The target is a helix-turn-helix DNA binding domain protein from unclassified Caudoviricetes.

Target sequence: MKATLNGVEVEGTPEELATLIRTYSEPTAPQSVSSRLTPKQAEVYHALQQFSNGAHYSLVAEATGLEAGVVNSRLNDIVKSYSDKLIQRIGSGVFKVVG

Starting minibinder: SNSSSLSRKDLIKLASGVYVAMFLYKREAKGGGSPLMKMISALTPKDLLKMSADELKKIAREIAKDTKDPEIKRKAEELIAS

Computed backbone of the complex, before any changes:
Amino acid sequence: MKATLNGVEVEGTPEELATLIRTYSEPTAPQSVSSRLTPKQAEVYHALQQFSNGAHYSLVAEATGLEAGVVNSRLNDIVKSYSDKLIQRIGSGVFKVVG
Amino acid sequence: SNSSSLSRKDLIKLASGVYVAMFLYKREAKGGGSPLMKMISALTPKDLLKMSADELKKIAREIAKDTKDPEIKRKAEELIAS
Repeated sequence: MKATLNGVEVEGTPEELATLIRTYSEPTAPQSVSSRLTPKQAEVYHALQQFSNGAHYSLVAEATGLEAGVVNSRLNDIVKSYSDKLIQRIGSGVFKVVG
Repeated sequence: SNSSSLSRKDLIKLASGVYVAMFLYKREAKGGGSPLMKMISALTPKDLLKMSADELKKIAREIAKDTKDPEIKRKAEELIAS
């Protein structure tokens, strides 16, 4: 039995696929990501995560009530600290959570 | 209008999606001079936050119509439907 999960084709028994779908449907381990980030970094990471297509940092700031320059600085710090593995800069001031 | 019923959080998300679609379209289309390109090149994120959902969706529709990149088209169409 085959299914597509997040654009990836997977194959298994109905029970195996149900387990896999349930694992993928549970919140992705943002807690393990947040344990790697400082609390301030985690705040902007989780806020950015709500924008499935990414966001300009000023829109993240509007959503959080944080100062835009603060959000921009923290997002850039995450990009650099994790070599684009957690947050990717896709343009001038535009960021997206990887995954 | 019907689109004025969106919550502030939903409107911020729509504005953000449109801004990202505009950014990607500007990179793809590099040909200046079209009315669409001139309009979207001048728009800031703050400008989009002042727009109605209908105005934001109009921008997305123009991008979807003009883009040659199927991923940009798909993203724009998702925004229109939201």

All structures and binding outcomes here are computed predictions, with no experiments behind them.

## Candidate 1: Ser5

Binding of the Ser5 to Asn variant was predicted to be on par with that of the starting design, which remained the reference (the best design so far). Neither side chain made steady contact with the target from this binder loop.

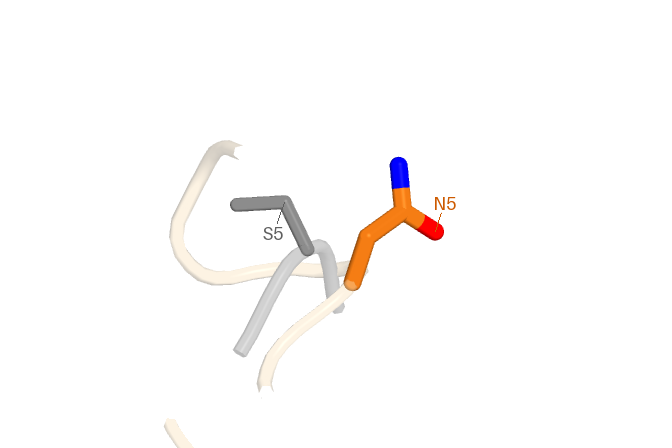
Ser5 to Asn, with the old side chain gray and the new one orange; target residues, blue in the close-ups, are too distant to appear here. Throughout, dashed lines are the polar contacts of just the one model drawn; a bond that most other predictions lack is treated as absent in the text.

## Candidate 2: Val20

After Val20 to Ser, the modelled interface was much less stable. Val20, in the binder's first helix, had rested against the target's Gly54, and the variant could not be placed reliably. Glycine leaves the backbone exposed, and valine probably covered it better than a small, polar serine could.

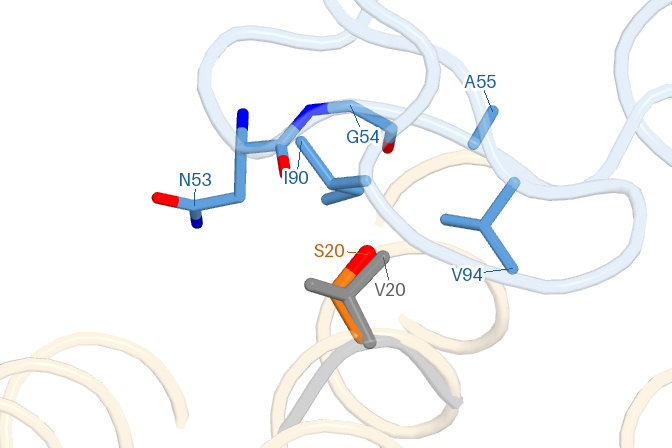
Val20 to Ser, overlaid on the earlier pose, with target Asn53, Gly54, Ala55, Ile90 and Val94.

## Candidate 3: Tyr19 and Leu49

For Tyr19 to Glu with Leu49 to Lys, the prediction was sharply reduced binding. Tyr19 in helix 1 had lain against the target's His56 and Val94, and Leu49 in helix 3 against its Leu59 and Glu62. No convincing binding arrangement emerged. Both mutations put charge beside nonpolar surface, so either could have been responsible.

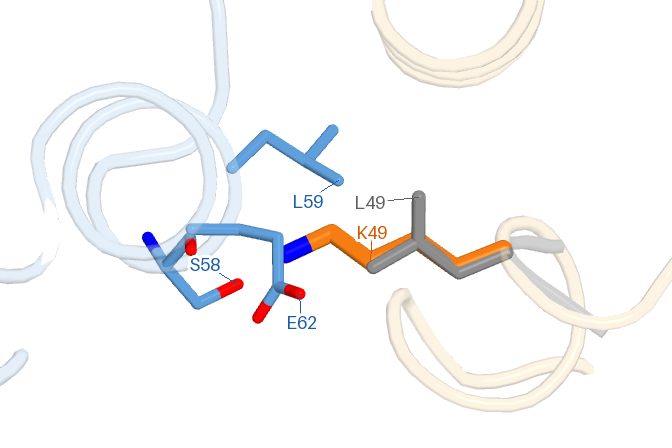
Leu49 to Lys, overlaid on the earlier pose, with target Ser58, Leu59 and Glu62.

## Candidate 4: Lys13 and Leu49

Given Lys13 to Glu and Leu49 to Phe, the model expected greatly diminished binding. Lys13, in helix 1, had leaned on the target's Gln50 and Phe51, but the variant's position was uncertain. Glutamate offers less hydrocarbon to an aromatic ring, and phenylalanine may have crowded the target's Leu59. The two effects could not be separated.

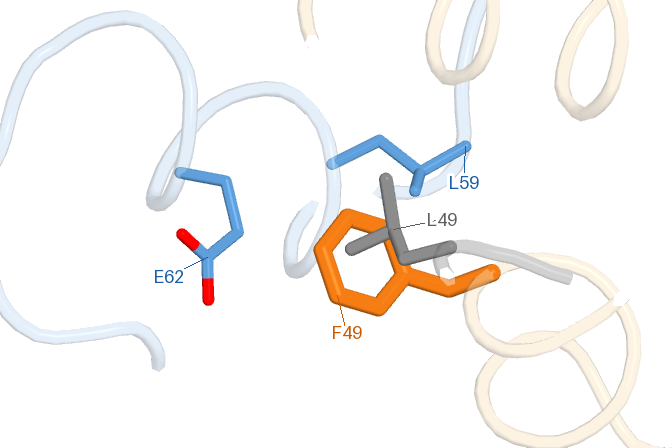
Leu49 to Phe, with target Leu59 and Glu62.

## Candidate 5: Leu49

The Leu49 to Val variant was predicted to bind about as well as the reference, and was not kept. The shorter side chain lost the target's Glu62 and only grazed Leu59, suggesting that leucine's full reach was dispensable.

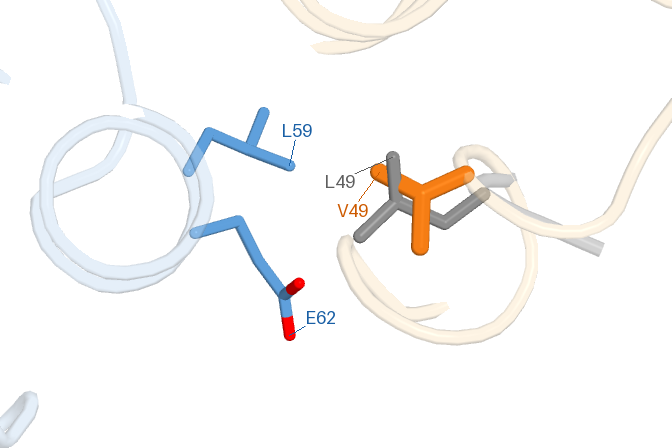
Leu49 to Val, with target Leu59 and Glu62.

## Candidate 6: Lys75

With Lys75 to Met, the computed interface was much more stable, and this became the reference. Lys75, in helix 5, had formed a hydrogen bond to the target's loop residue Asn53, whereas methionine nestled against it. An uncharged chain may suit this spot because it can cover the asparagine without the cost of pulling water away from a charge.

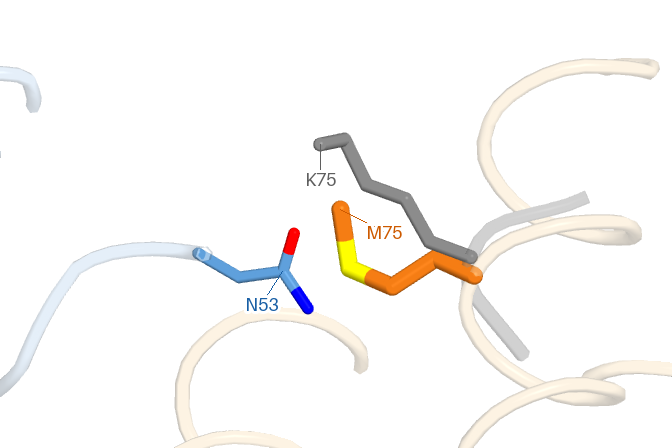
Lys75 to Met, with target Asn53.

## Candidate 7: Ile12 and Arg27

Ile12 to Ser plus Arg27 to Leu, both in helix 1, drew a prediction of far weaker binding. Ile12 had sat among the target's Phe51, Glu62 and Ala63, while Arg27 had only brushed its Ile90. The model found no dependable fit for the variant. Losing isoleucine's nonpolar bulk seemed the likelier cause, though it was not tested alone.

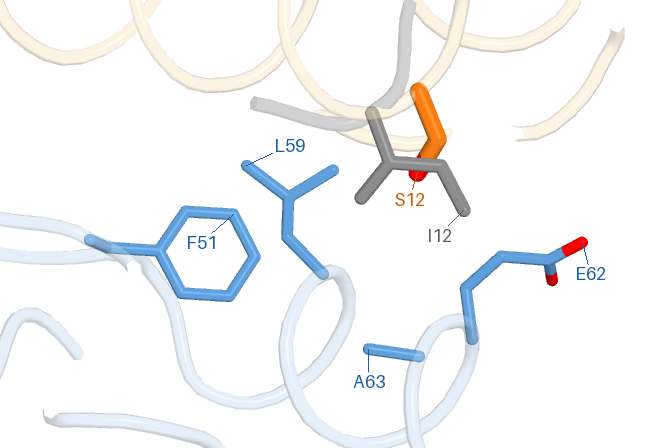
Ile12 to Ser, with target Phe51, Leu59, Glu62 and Ala63.

## Candidate 8: Ser16

Given Ser16 to Pro, expected binding fell steeply. Ser16, in helix 1, had tucked against the target's Phe51 and Leu59 and made a hydrogen bond to the backbone of Gly54. The variant's placement was unresolved. Proline cannot donate that bond and may also have distorted the helix.

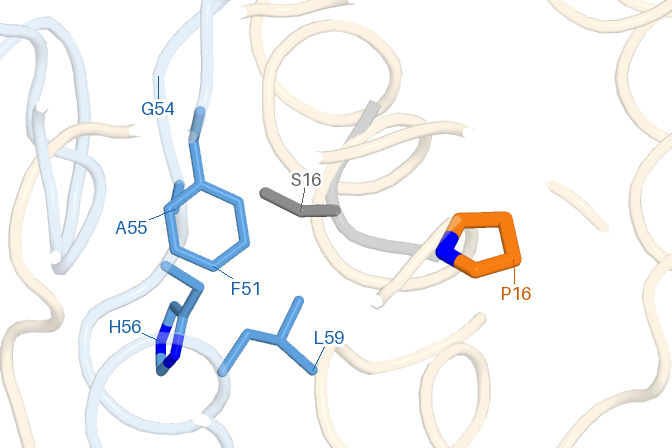
Ser16 to Pro, overlaid on the earlier pose, with target Phe51, Gly54, Ala55, His56 and Leu59.

## Candidate 9: Ser16 and Phe23

The variant combining Ser16 to His and Phe23 to Tyr had far weaker predicted binding than the reference. Phe23, further along helix 1, had contacted the target's strand residues Ile90 and Gly91. Again, no trustworthy arrangement appeared. Histidine may have been too large for serine's niche, though tyrosine's added hydroxyl could also have interfered.

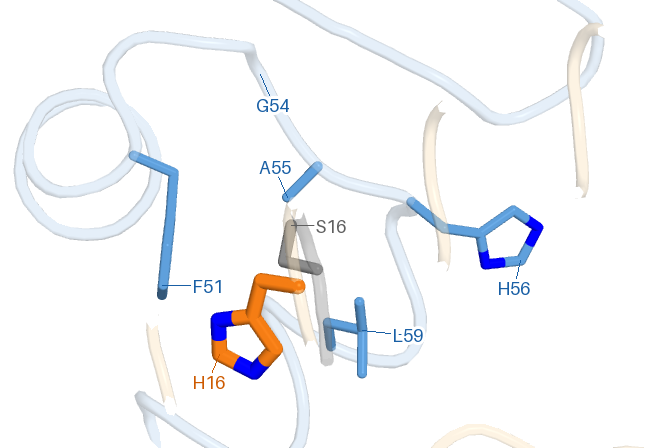
Ser16 to His, with target Phe51, Gly54, Ala55, His56 and Leu59.

## Candidate 10: Ala15

Ala15 to Glu left the modelled interface much less stable. Both residues only skimmed the target's Leu59 from helix 1, so the contacts did not explain the drop.

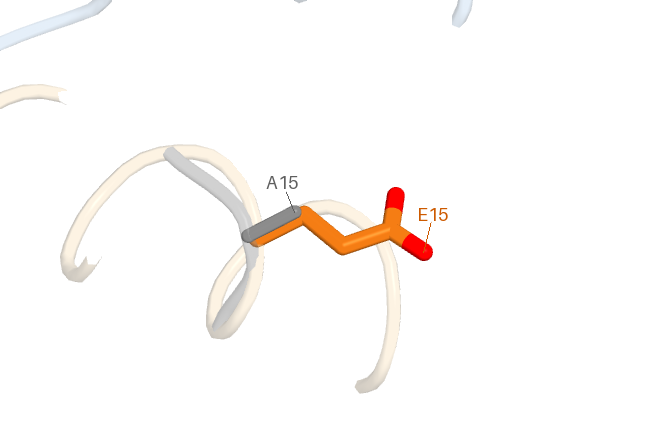
Ala15 to Glu, with no target residue near enough to be drawn.

## Candidate 11: Arg8 and Ala15

For Arg8 to Tyr with Ala15 to Ser, the forecast was a large loss of binding. Arg8, in helix 1, had formed a salt bridge with the target's Glu62. Tyrosine lay against that glutamate and hydrogen-bonded to it, while Ser15, like alanine, scarcely reached the target's Leu59. Losing the charge pair may have mattered, but so may making position 15 polar.

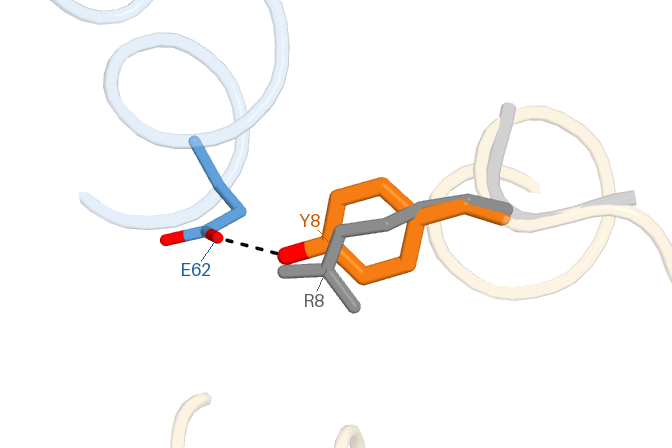
Arg8 to Tyr, with target Glu62.

## Candidate 12: Lys38 and Lys46

Given Lys38 to Arg and Lys46 to Met, the model expected improved binding, and both mutations entered the reference. Position 38, in helix 2, had no lasting target contact before or after. In helix 3, Met46 settled against the target's Glu62, which Lys46 had not steadily touched. The binder's Val20 also gained contact with the target's Asn53, while Ser16 lost contact with Leu59. Methionine's added packing was a plausible cause, but neither mutation was tried alone.

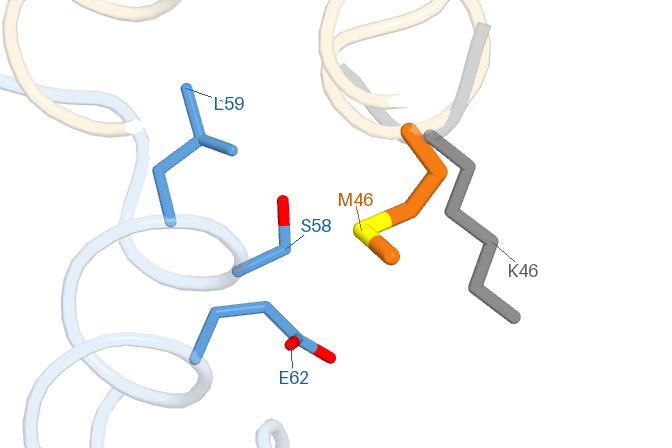
Lys46 to Met, with target Ser58, Leu59 and Glu62.

## Candidate 13: Pro45

Predicted binding of the Pro45 to Ala variant was far below that of the reference. Pro45, in helix 3, had fitted against the target's His56 and Leu59, and with alanine the binder had no clear placement. The ring may have supplied both a matching shape and a rigid backbone.

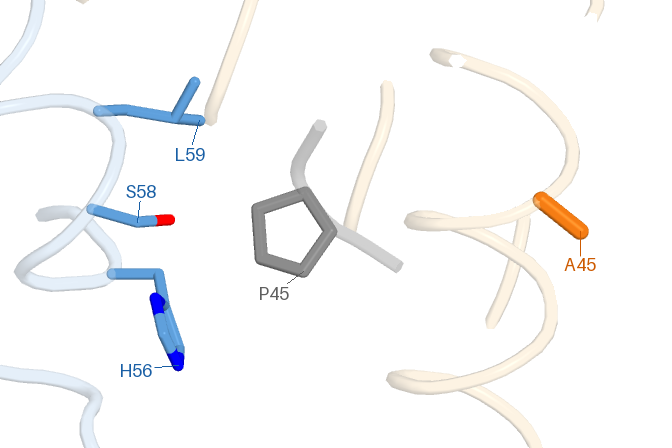
Pro45 to Ala, overlaid on the earlier pose, with target His56, Ser58 and Leu59.

## Candidate 14: Pro45

After Pro45 to Met, the computed interface was much less stable. The model could not settle on how this variant met the target. A longer, flexible nonpolar chain apparently could not replace the compact ring beside the target's His56 and Leu59.

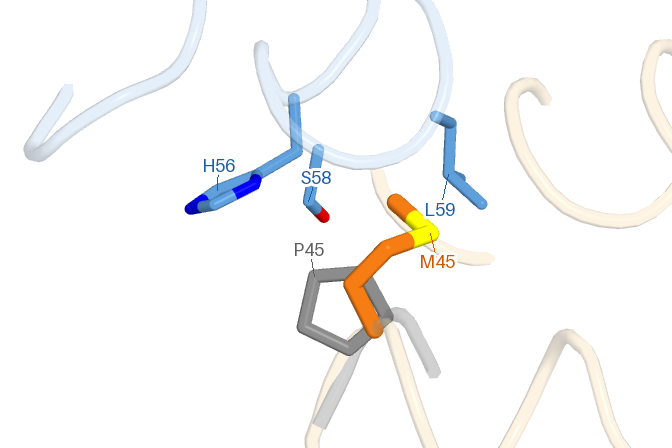
Pro45 to Met, overlaid on the earlier pose, with target His56, Ser58 and Leu59.

## Candidate 15: Pro45

For Pro45 to Ser, the prediction was greatly reduced binding. Serine kept the contacts with the target's His56 and Leu59 and added a hydrogen bond to its Ser58. Elsewhere, the target's Leu59 gained the binder's Ser16 but lost Ile12, and its Val94 gained Phe23. These contacts did not account for the decline, though lost proline rigidity would fit all three replacements.

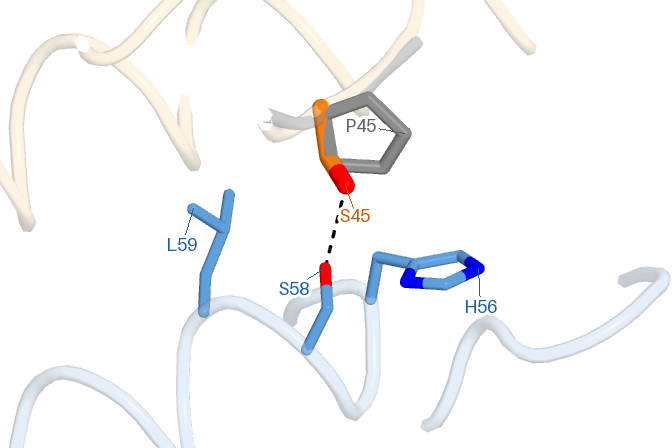
Pro45 to Ser, with target His56, Ser58 and Leu59.

## Candidate 16: Phe23

Given Phe23 to Met, expected binding improved, and the mutation was kept. Methionine still touched the target's Ile90 but exchanged Gly91 for Val94. Its flexible chain may have fitted these branched nonpolar residues better than a flat ring did.

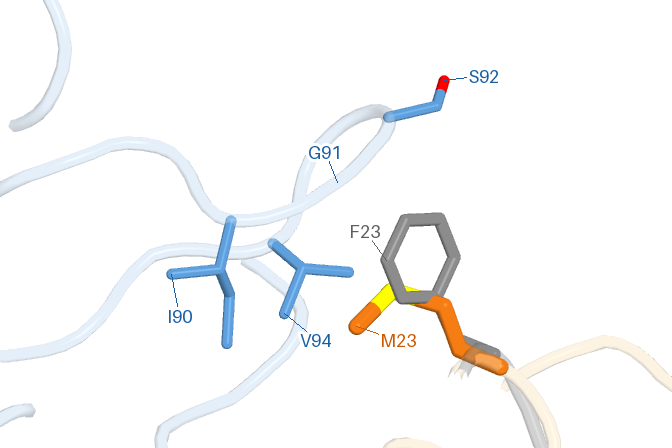
Phe23 to Met, with target Ile90, Gly91, Ser92 and Val94.

## The resulting design

The best design carried Phe23 to Met, Lys38 to Arg, Lys46 to Met and Lys75 to Met. Its interface was modelled with confidence, and its predicted binding was far better than at the start.

Final sequence: SNSSSLSRKDLIKLASGVYVAMMLYKREAKGGGSPLMRMISALTPMDLLKMSADELKKIAREIAKDTKDPEIKRMAEELIAS

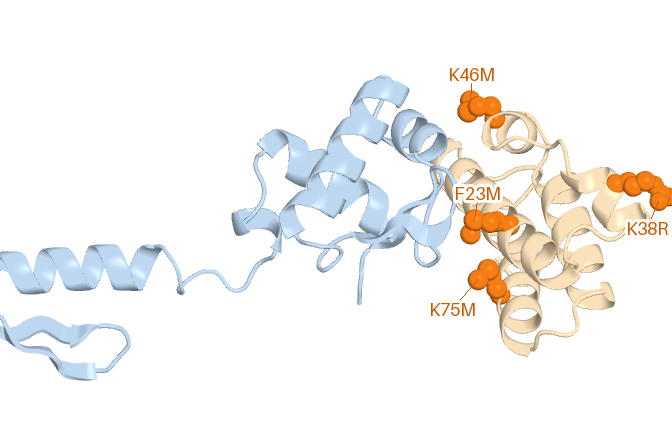
The final complex, with the target pale blue, the binder pale orange and the changed side chains as orange spheres.

## What this target wants

The predictions favored an interface carried by binder helices 1 and 3, with Pro45 against the target's His56 and Leu59, small Ser16 bonding to its Gly54 backbone, and nonpolar Val20 beside its Asn53 loop. Methionine was favored at binder position 75 against Asn53 and at 23 against Ile90 and Val94, and possibly at 46 against Glu62. Position 49 accepted leucine or valine.

Other binder residues looked worth keeping, though they were only changed in pairs: Ile12 and Lys13 around the target's Phe51, Tyr19 against His56 and Val94, Arg8 paired with Glu62, and Arg27, which ended up hydrogen-bonded to the Ile90 backbone.

The predictions argued against replacing Pro45, putting proline or possibly bulk at 16, and making Ala15 or Val20 more polar. Overall, they favored close, largely nonpolar packing, and an extra hydrogen bond was no guarantee of improvement.